# Residue replacements in a minibinder against an Hsp90 ATPase activator homologue domain

The target is the Activator of Hsp90 ATPase homologue 1/2-like C-terminal domain-containing protein from Saccharospirillum.

Target sequence: MNAPSLNLIARRIIQARPSQVFHAWTSPEALKVWWGPAGVDCPAAEVNLVEGGEYRIANQLPEGNLLWITGTFEEIVPNEKLVYTWLSSDHQKMPERVSVYFKPVTEGTEVIVVHERIMDKRTVEQHKAGWEGCLEGLVQFYSGPLRRNPS

Starting binder sequence: SRRRRRLIRSLMRILRREIEFFAESGDPEDASSARRFFRLLRRAEDDGDDDISDEELTEAYKFIFFF

A model of the two together, with the target as the first chain:
């Protein structure tokens, strides 16, 4: 049997209710505003939010090309949990797996990202850097006056 | 542009951590690449973001992220 794959955990407290953060994570319009490492735009997102439904999210590279992340939803617990696969358009042959927990806390929501099935330590570090930037973007999304409204 | 400057700063912040790691115990090839990207990004930060091409910035992006 193959050696077990690697995982990472990223977490951040977001000053918004779990329903708001869940919506931001699953709405193409919200994703196009907050998603991506700092300085990287998300010009396109598509989400079919049902079990077995597909999603795709674009990161615009500086050269102008899009790097697509794609996958399918394996589990959806509204406002509480998402599980989906993760496949990069350029380099990845085997899908990874992401579980996101939206836990209510006094300050708002603790978002916990568990990213599994990573094949090497270099990729773990790369994904940690990516999640750090994305989660900082989500913090900023709820820190601005124009973006604090619940949907 | 503001977007390019934000990306350059983000890459620089992360790369400083990796350079320190590679200098102490990392893969020499990755340490060499990290030093090259650090110099390019620092020059772009100091002298203006025109000192790094979109292709070079994409290479730095891919070196730092797989995302």
């Amino acid at each position: 049997m193959n050696a077990p794959s690697l995982n990472l955990i990223a977490r951040r407290i977001i000053q918004a209710r779990p329903s708001q953060v869940f919506h931001a994570w699953t709405s193409p319009e919200a994703l196009k505003v907050w998603w991506g490492p700092a300085g990287v735009d998300c010009p396109a997102a598509e989400v079919n939010l049902v079990e077995g439904g597909e999603y795709r999210i674009a990161n615009q590279l500086p050269e102008g090309n899009l790097l697509w992340i794609t996958g399918t939803f394996e589990e959806i617990v509204p406002n509480e949990k998402l599980v989906y696969t993760w496949l990069s358009s350029d380099h990845q042959k085997m899908p990874e797996r992401v579980s996101v927990y939206f836990k209510p806390v006094t300050e708002g929501t603790e978002v916990i990202v568990v990213h599994e099935r990573i094949m090497d330590k270099r990729t773990v570090e790369q994904h940690k850097a990516g999640w750090e930037g994305c989660l900082e973007g989500l913090v900023q999304f709820y820190s601005g006056p124009l973006r604090r409204n619940p949907s | 542009s503001r977007r390019r400057r934000r990306l350059i700063r983000s890459l620089m912040r992360i790369l400083r951590r990796e350079i320190e790691f590679f200098a102490e115990s990392g893969d020499p090839e990755d340490a060499s690449s990290a030093r090259r990207f650090f110099r390019l990004l620092r020059r772009a930060e100091d002298d203006g973001d025109d000192d790094i091409s979109d292709e070079e910035l994409t290479e730095a992006y891919k070196f730092i992220f797989f995302f």

All structures and changes in binding described here come from prediction, not from measurement.

## Asp54Asn

Asp54Asn leaves predicted binding about the same. In the binder's third helix, Asn54 rests against target Pro62 just as Asp54 does, although binder Phe66 loses its packing on target His127. The two side chains are similar in shape, which suggests that this contact needs no negative charge. The starting sequence remains the working design, the one on which the next replacements are made.

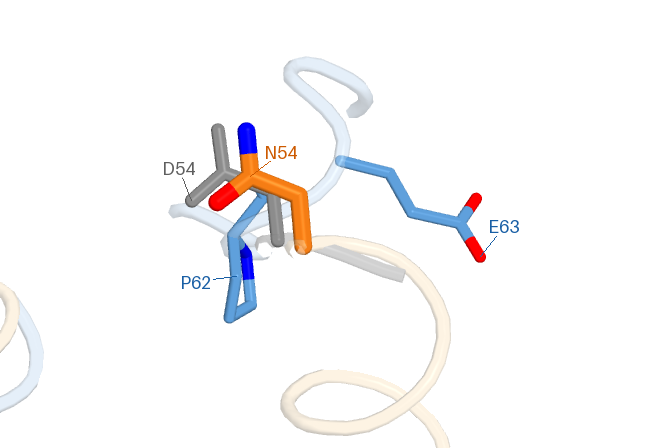
Asp54Asn beside target Pro62 and Glu63, with the old side chain in gray, the new one in orange and target residues in blue. Each close-up shows one of several predicted models, with close polar atoms joined by dashes; the text goes by what most predictions agree on, which may be fewer bonds.

## Glu18Arg and Phe67Asn

With Glu18Arg and Phe67Asn, the design is a poorer predicted binder and is not kept. Glu18, in the first helix, has no stable contact with the target, whereas the C-terminal Phe67 lies among target Trp35, Pro37, Trp86, Gly130, Trp131 and Cys134. The variant cannot be placed reliably on the target. A small polar amide seems ill suited to that largely nonpolar pocket, but Arg18 may also contribute.

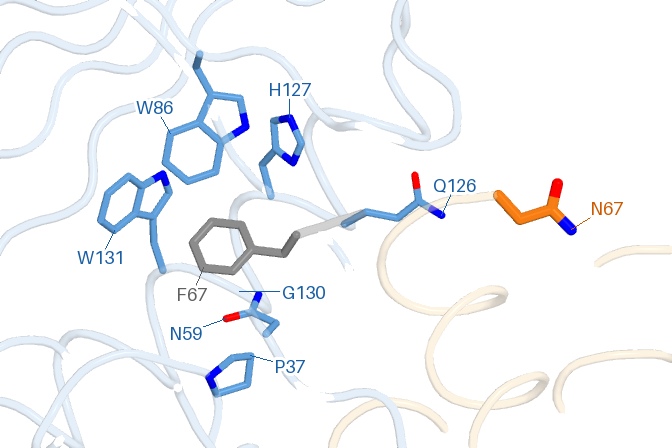
Phe67Asn laid onto the earlier design's pose, near target Pro37, Trp86, Gly130 and Trp131.

## Arg6Thr and Ser10Met

Arg6Thr and Ser10Met together are predicted to diminish binding. Both lie in the first helix and face a target loop, where binder Arg6 packs against Gly39 and binder Ser10 grazes Ala38. Threonine has less reach than arginine and is less favorable in a helix, but the variant's pose is too uncertain to show which replacement matters. Neither is retained.

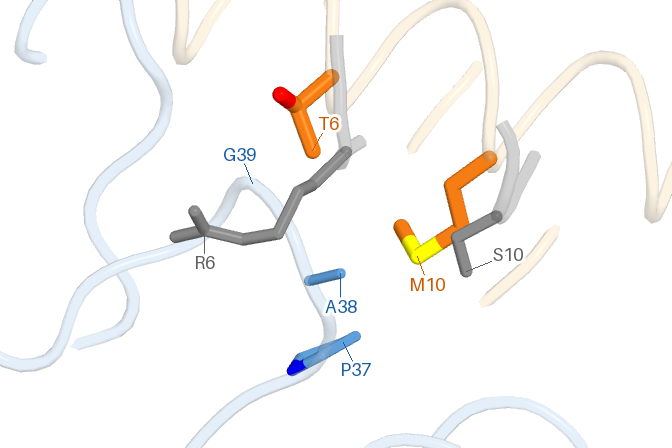
Arg6Thr and Ser10Met beside target Pro37, Ala38 and Gly39.

## Glu18Phe and Lys62Leu

The design carrying Glu18Phe and Lys62Leu is a better predicted binder and becomes the working design. Phe18 packs against target Glu125, giving the first helix a new contact and removing an acid from the vicinity of another. In the third helix, Leu62 gives up the lysine's salt bridge to target Asp90, while its backbone hydrogen-bonds to target Gln126.

Elsewhere, binder Asp54 gains contact with target Glu63, and binder Phe65 with target Ala38. Among the losses is the hydrogen bond from binder Tyr61 to target Asn59. The added packing may outweigh the lost polar contacts, though neither replacement can be credited alone.

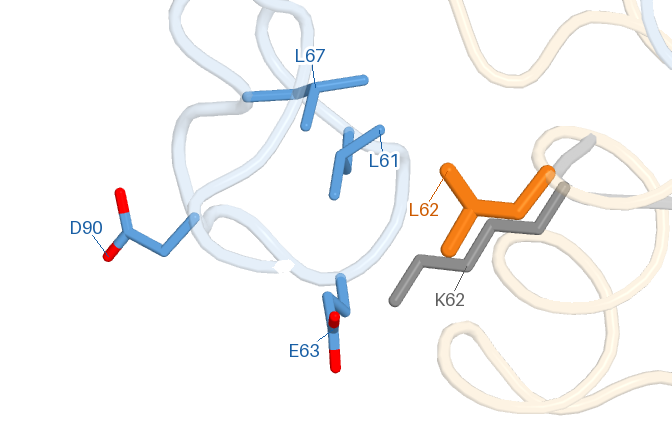
Lys62Leu with target Leu61, Glu63, Leu67 and Asp90.

## Phe18Trp

Phe18Trp is predicted to boost binding and is carried forward. The indole keeps the contact with target Glu125 and extends it to Gln126, while binder Phe66 gains packing on target Asp90. Aromatic rings can lie against the methylene groups of these polar side chains, which may be why this stretch of target helix accepts them.

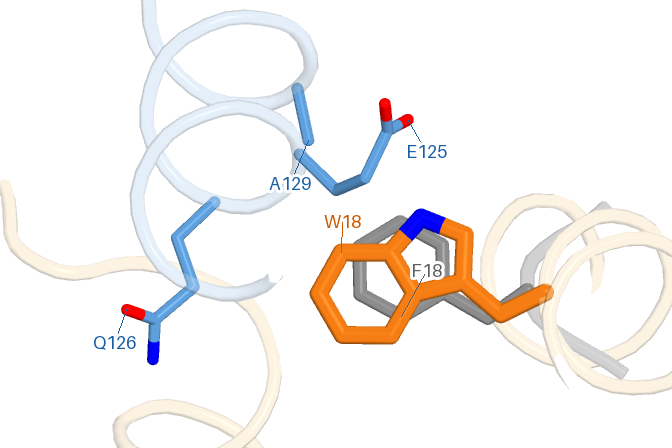
Phe18Trp with target Glu125, Gln126 and Ala129.

## Asp30Met and Asp54Glu

Combining Asp30Met with Asp54Glu gives a much poorer predicted binder, and the working design is unchanged. Asp30, in the second helix, forms a salt bridge with target Arg122 that neutral methionine cannot make. Glu54 lengthens a side chain that sits against target Pro62 and Glu63, and could bring like charges closer. Either is a plausible cause, and no dependable pose emerges to separate them.

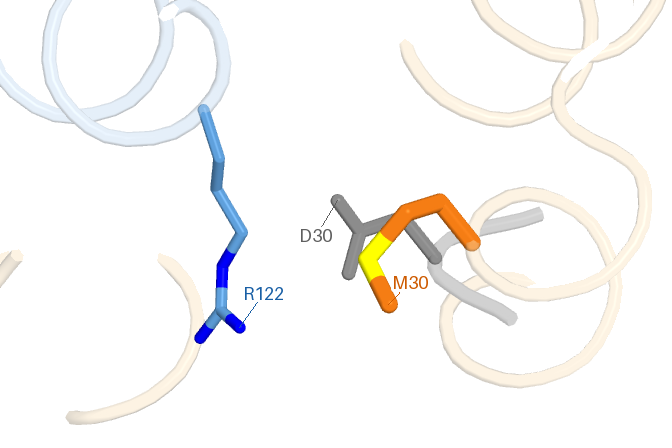
Asp30Met laid onto the earlier design's pose, beside target Arg122.

## Leu7Ile and Phe21Glu

Predicted binding is diminished by Leu7Ile and Phe21Glu, both in the first helix. Leu7 packs against target Val40, which the differently branched Ile7 only brushes. Phe21 packs against target Glu125, whereas Glu21 puts a negative charge beside it. Binder Phe66 also loses contact with target Asp90. Looser packing and charge repulsion may both play a part, and the pair is dropped.

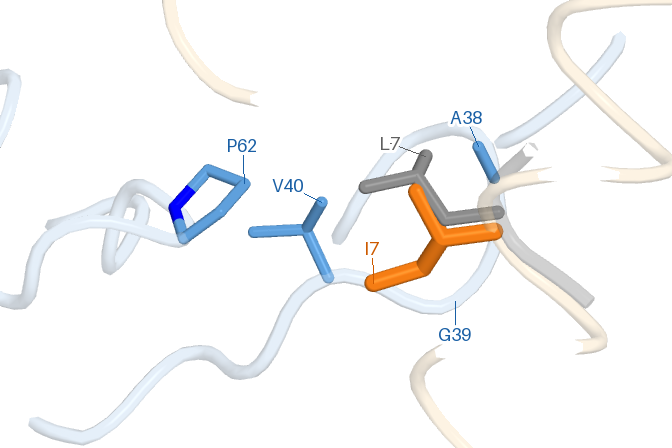
Leu7Ile with target Ala38, Gly39, Val40 and Pro62.

## Trp18Phe and Ile64Val

Trp18Phe with Ile64Val yields a better predicted binder, which becomes the working design. The restored Phe18 now covers target Glu125 and Gln126, as tryptophan does. Val64, in the third helix, makes the same marginal contact with target Gln126 and Ala129 as Ile64. Binder Phe22 gains packing on target Arg122, and binder Phe66 leaves target Asp90.

This sequence differs from the earlier Phe18 design only by Val64, so the advance over that design points to valine. Its own contacts do not explain the gain, though a smaller side chain might let neighboring rings settle closer.

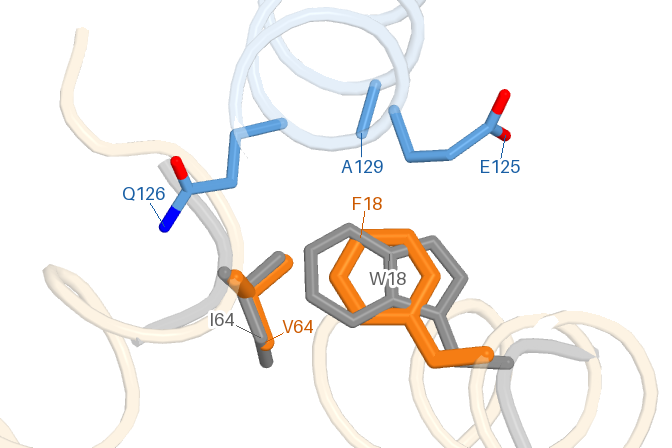
Trp18Phe and Ile64Val with target Glu125, Gln126 and Ala129.

## Phe65Ser

Phe65Ser is predicted to diminish binding sharply and is not kept. Near the end of the third helix, Phe65 spans target Pro37 in a loop and target Ala129 and Gly130 in a helix. These small residues offer a nonpolar surface that a flat ring can cover. Serine probably leaves it bare, and the variant has no well-defined pose.

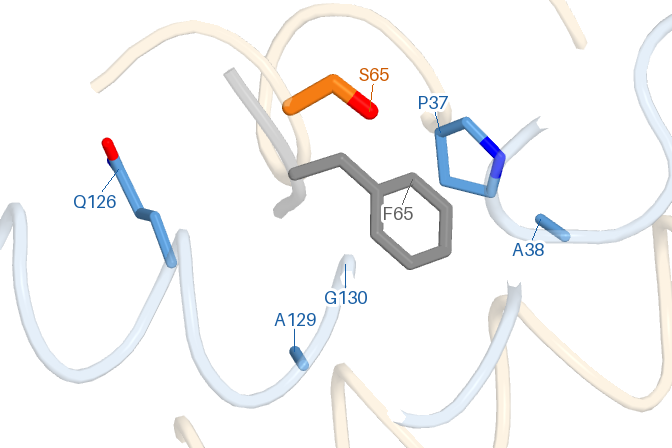
Phe65Ser with target Pro37, Ala38, Gln126, Ala129 and Gly130.

## Ser10Trp and Ser25Glu

Ser10Trp and Ser25Glu are together predicted to boost binding, and both enter the working design. Where Ser10 only skims target Ala38, Trp10 packs against it and reaches Glu132, Gly133 and Glu136 on the target helix. Glycine's lack of a side chain likely leaves room for the indole. Farther along the first helix, Glu25 comes just within reach of target Lys121, where Ser25 has no lasting contact. The tryptophan makes the more extensive change, but the complementary charge of Glu25 may help too.

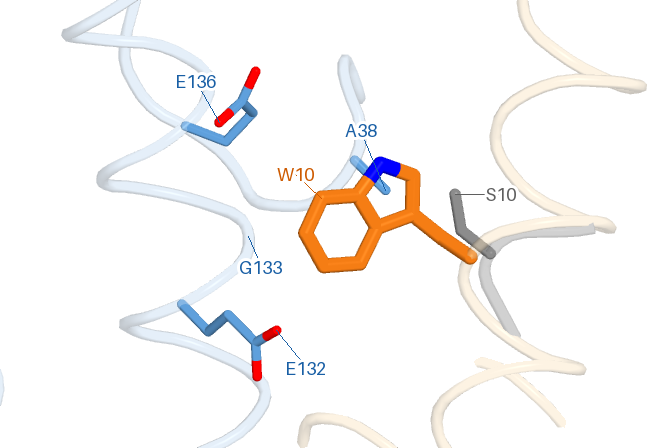
Ser10Trp with target Ala38, Glu132, Gly133 and Glu136.

## Phe67Asp

Phe67Asp makes a far poorer predicted binder and is set aside. The terminal residue leaves the pocket lined by target Trp35, Trp86 and Trp131, and instead forms a salt bridge and a backbone hydrogen bond with target Arg122. Binder Trp10 shifts from target Ala38, Glu132 and Glu136 to Pro37 and Ala129. An ion pair at the surface appears to be poor compensation for a buried ring.

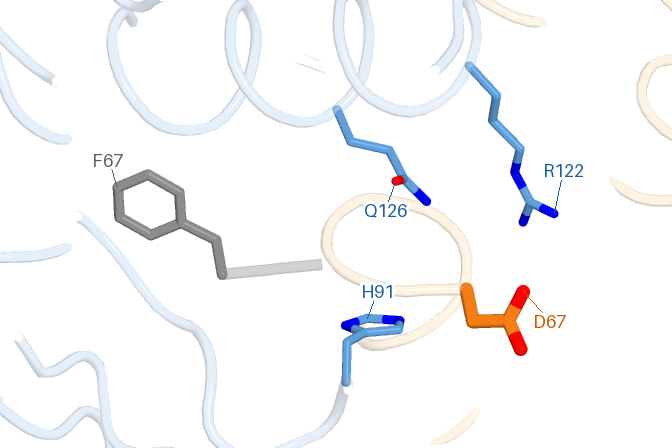
Phe67Asp, with the old binder laid onto the new pose, near target His91, Arg122 and Gln126.

## Arg16Ala and Phe67Asp

Arg16Ala paired with Phe67Asp is predicted to diminish binding greatly, so the working design stands. Position 16, in the first helix, has no persistent target contact as either arginine or alanine. Asp67 sits outside the pocket, only grazing target Arg122 and Gln126, and binder Trp10 shifts as before. Since Phe67Asp alone causes a comparable loss, the vacated pocket is the likely reason.

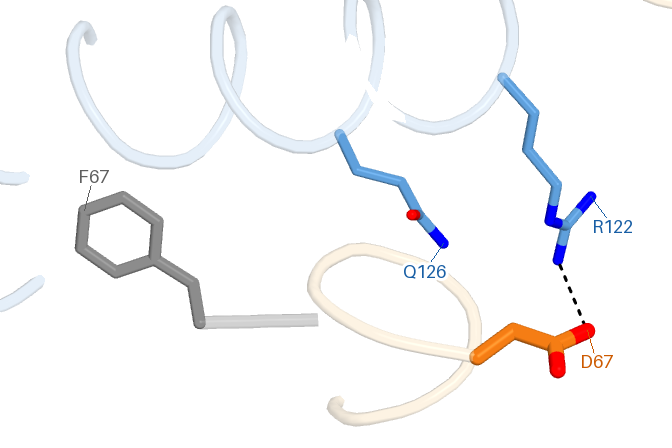
Phe67Asp, with the old binder laid onto the new pose, near target Arg122 and Gln126.

## Arg42Ala and Phe67Gln

The design with Arg42Ala and Phe67Gln is a much poorer predicted binder and is not pursued. Position 42, in the second helix, makes no regular contact with the target before or after. Gln67 exchanges the pocket for a faint touch on target Arg122 and Gln126. Binder Trp10 loses target Ala38 and Glu136, and binder Phe66 moves from target Gln126 to Leu67. A neutral amide apparently also fails to hold the terminus in the pocket.

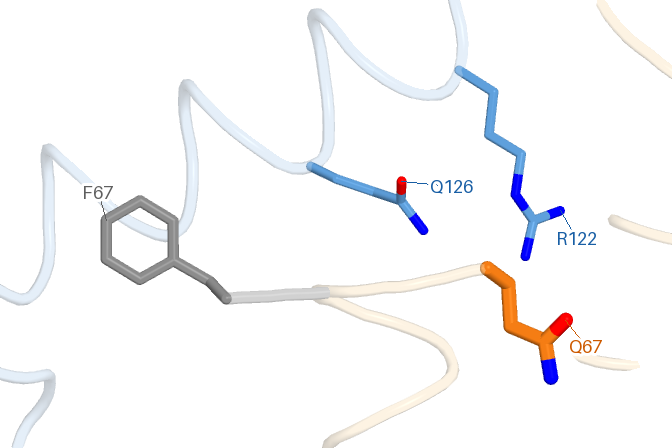
Phe67Gln, with the old binder laid onto the new pose, beside target Arg122 and Gln126.

## Arg6Gln and Phe67Asp

Arg6Gln with Phe67Asp is predicted to diminish binding, and neither is adopted. Gln6 packs against target Ala38, whereas Arg6 in the working design only brushes Ala38 and Gly39. Asp67 again lies outside the pocket, at the edge of target Gln126, and binder Tyr61 loses target Pro37. The decline is smaller than with Phe67Asp alone, so the closer fit of Gln6 may offset part of it.

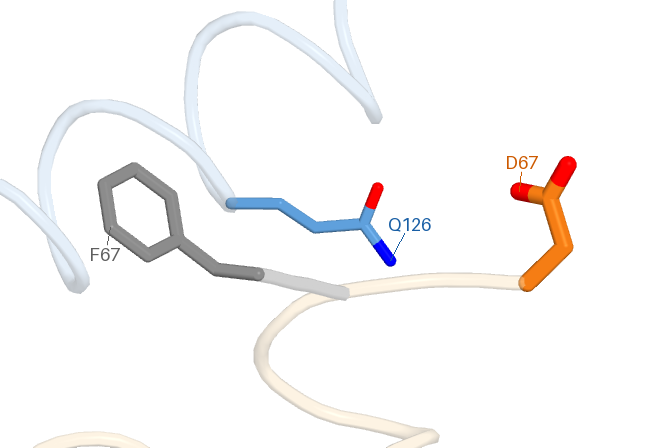
Phe67Asp, with the old binder laid onto the new pose, near target Gln126.

## Phe67Gln

On its own, Phe67Gln gives a poorer predicted binder and is not retained. Glutamine gives up the ring's pocket contacts and scarcely meets target Gln126. Binder Trp10 again slides to target Pro37 and Ala129, while binder Phe21 gains target Lys121. The terminal ring thus seems to help position the first helix as well. The loss is milder than with Arg42Ala present, a difference the contacts do not readily explain.

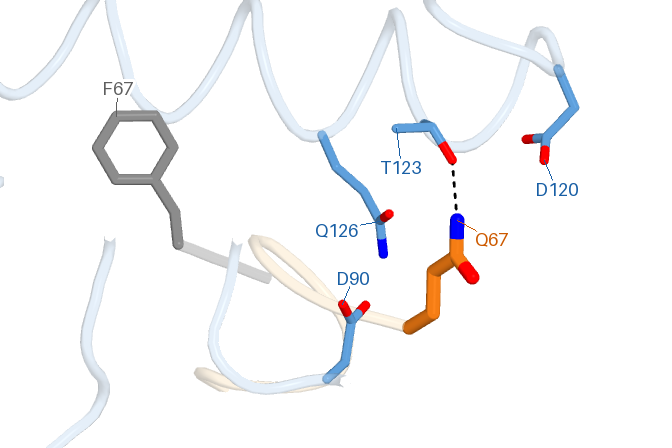
Phe67Gln, with the old binder laid onto the new pose, near target Asp90, Asp120, Thr123 and Gln126.

## Arg3Lys and Tyr61Gln

Arg3Lys and Tyr61Gln are predicted to diminish binding severely, leaving the working design in place. Arg3, early in the first helix, forms a salt bridge with target Asp41. Tyr61, in the third helix, packs against target Pro37, Val40 and Leu61. Lysine preserves the charge, while glutamine removes a ring from a hydrophobic patch, making Tyr61Gln the likelier cause. The replacements are not separated, however, and the variant's placement is uncertain.

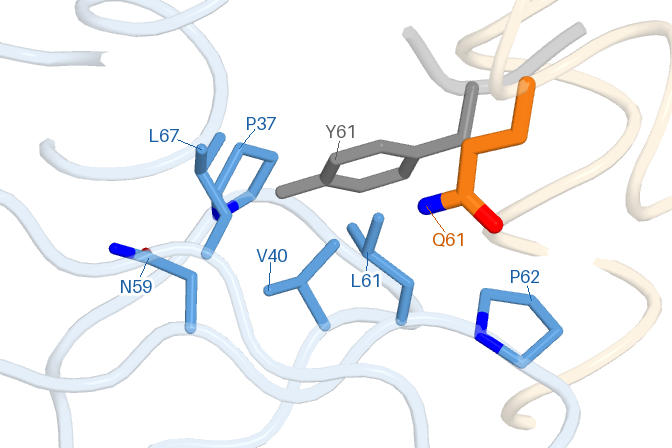
Tyr61Gln with target Pro37, Val40, Asn59, Leu61, Pro62 and Leu67.

## Trp10Tyr and Phe67Gln

With Trp10Tyr and Phe67Gln, predicted binding is essentially unchanged, and the working design is kept. Tyr10 retains packing on target Ala38 and Gly133, gives up Glu132 and Glu136, and hydrogen-bonds to the target backbone at Ala129 and Gly133. Gln67 stays outside the pocket, lightly touching target Arg122 and Gln126, and binder Phe66 moves onto target Leu67 and Ser88.

Because Phe67Gln alone is a poorer predicted binder, Tyr10 appears to compensate, perhaps through those hydrogen bonds. Whether it would help alongside Phe67 is untested.

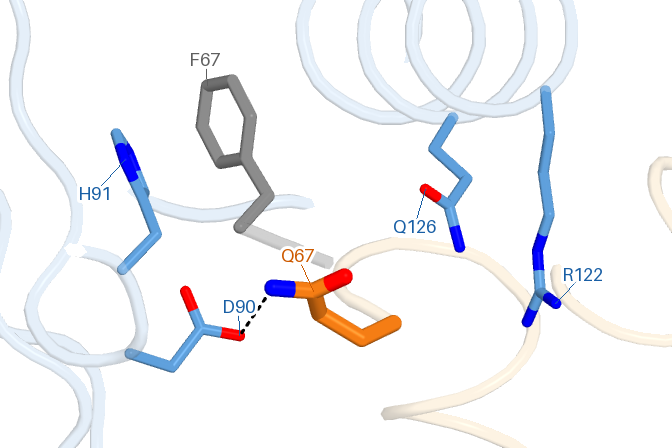
Phe67Gln, with the old binder laid onto the new pose, near target Asp90, His91, Arg122 and Gln126.

## Thr58Phe

Thr58Phe produces a far poorer predicted binder and is not carried forward. In the third helix, Thr58 packs against target Leu61 and Glu63 and hydrogen-bonds to the Glu63 backbone. Phenylalanine keeps the packing but loses the hydrogen bond. Contacts also lapse between binder Asp54 and target Pro62, binder Leu7 and target Val40, and binder Trp10 and target Glu136. New hydrogen bonds from binder Arg3 to the target backbone at Gly39 and Gln60 do not make up the difference. The site probably suits a compact hydroxyl-bearing residue, with the ring's bulk displacing nearby contacts.

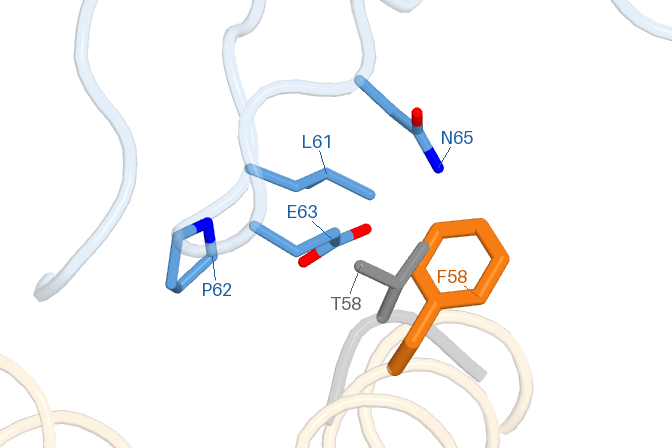
Thr58Phe with target Leu61, Pro62, Glu63 and Asn65.

## The final design

The best design overall is the one reached with Ser10Trp and Ser25Glu, which also carries Glu18Phe, Lys62Leu and Ile64Val. It is a far better predicted binder than the starting sequence, and its interface is modelled with confidence.

Final binder sequence: SRRRRRLIRWLMRILRRFIEFFAEEGDPEDASSARRFFRLLRRAEDDGDDDISDEELTEAYLFVFFF

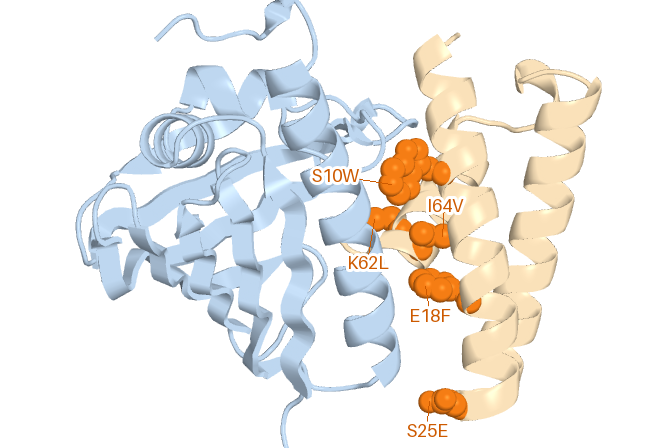
The final complex, with the target in pale blue, the binder in pale orange and side chains that differ from the start as orange spheres.

## What the predictions favor for this target

The predictions favor aromatic rings at the binder's C-terminal end. Phe67 fills the target's tryptophan-lined pocket, Phe65 covers target Pro37, Ala38, Ala129 and Gly130, and Tyr61 lies on target Pro37, Val40 and Leu61. Binder Phe63 and Phe66 add contacts with target Arg122, Thr123 and Gln126. Between the rings, valine is preferred at binder position 64, and position 58 suits threonine, which hydrogen-bonds to the target backbone.

Along the first helix, the favored designs place a large aromatic residue at position 10 over target Ala38 and Gly133. They set further rings at positions 18, 21 and 22 against target Glu125, Gln126 and Arg122, with Leu7 on target Val40. Complementary charges surround this packing: binder Arg3 pairs with target Asp41, binder Arg13 and Arg17 with target Glu132, and binder Asp30 with target Arg122.

The clearest changes to avoid are serine at binder position 65, a bulky ring at 58, and a polar or charged residue at 67, whose predicted cost is fully offset only in the design with Tyr10. Paired replacements also argue, less firmly, against losing binder Tyr61 or Asp30 and against placing an acid beside target Glu125.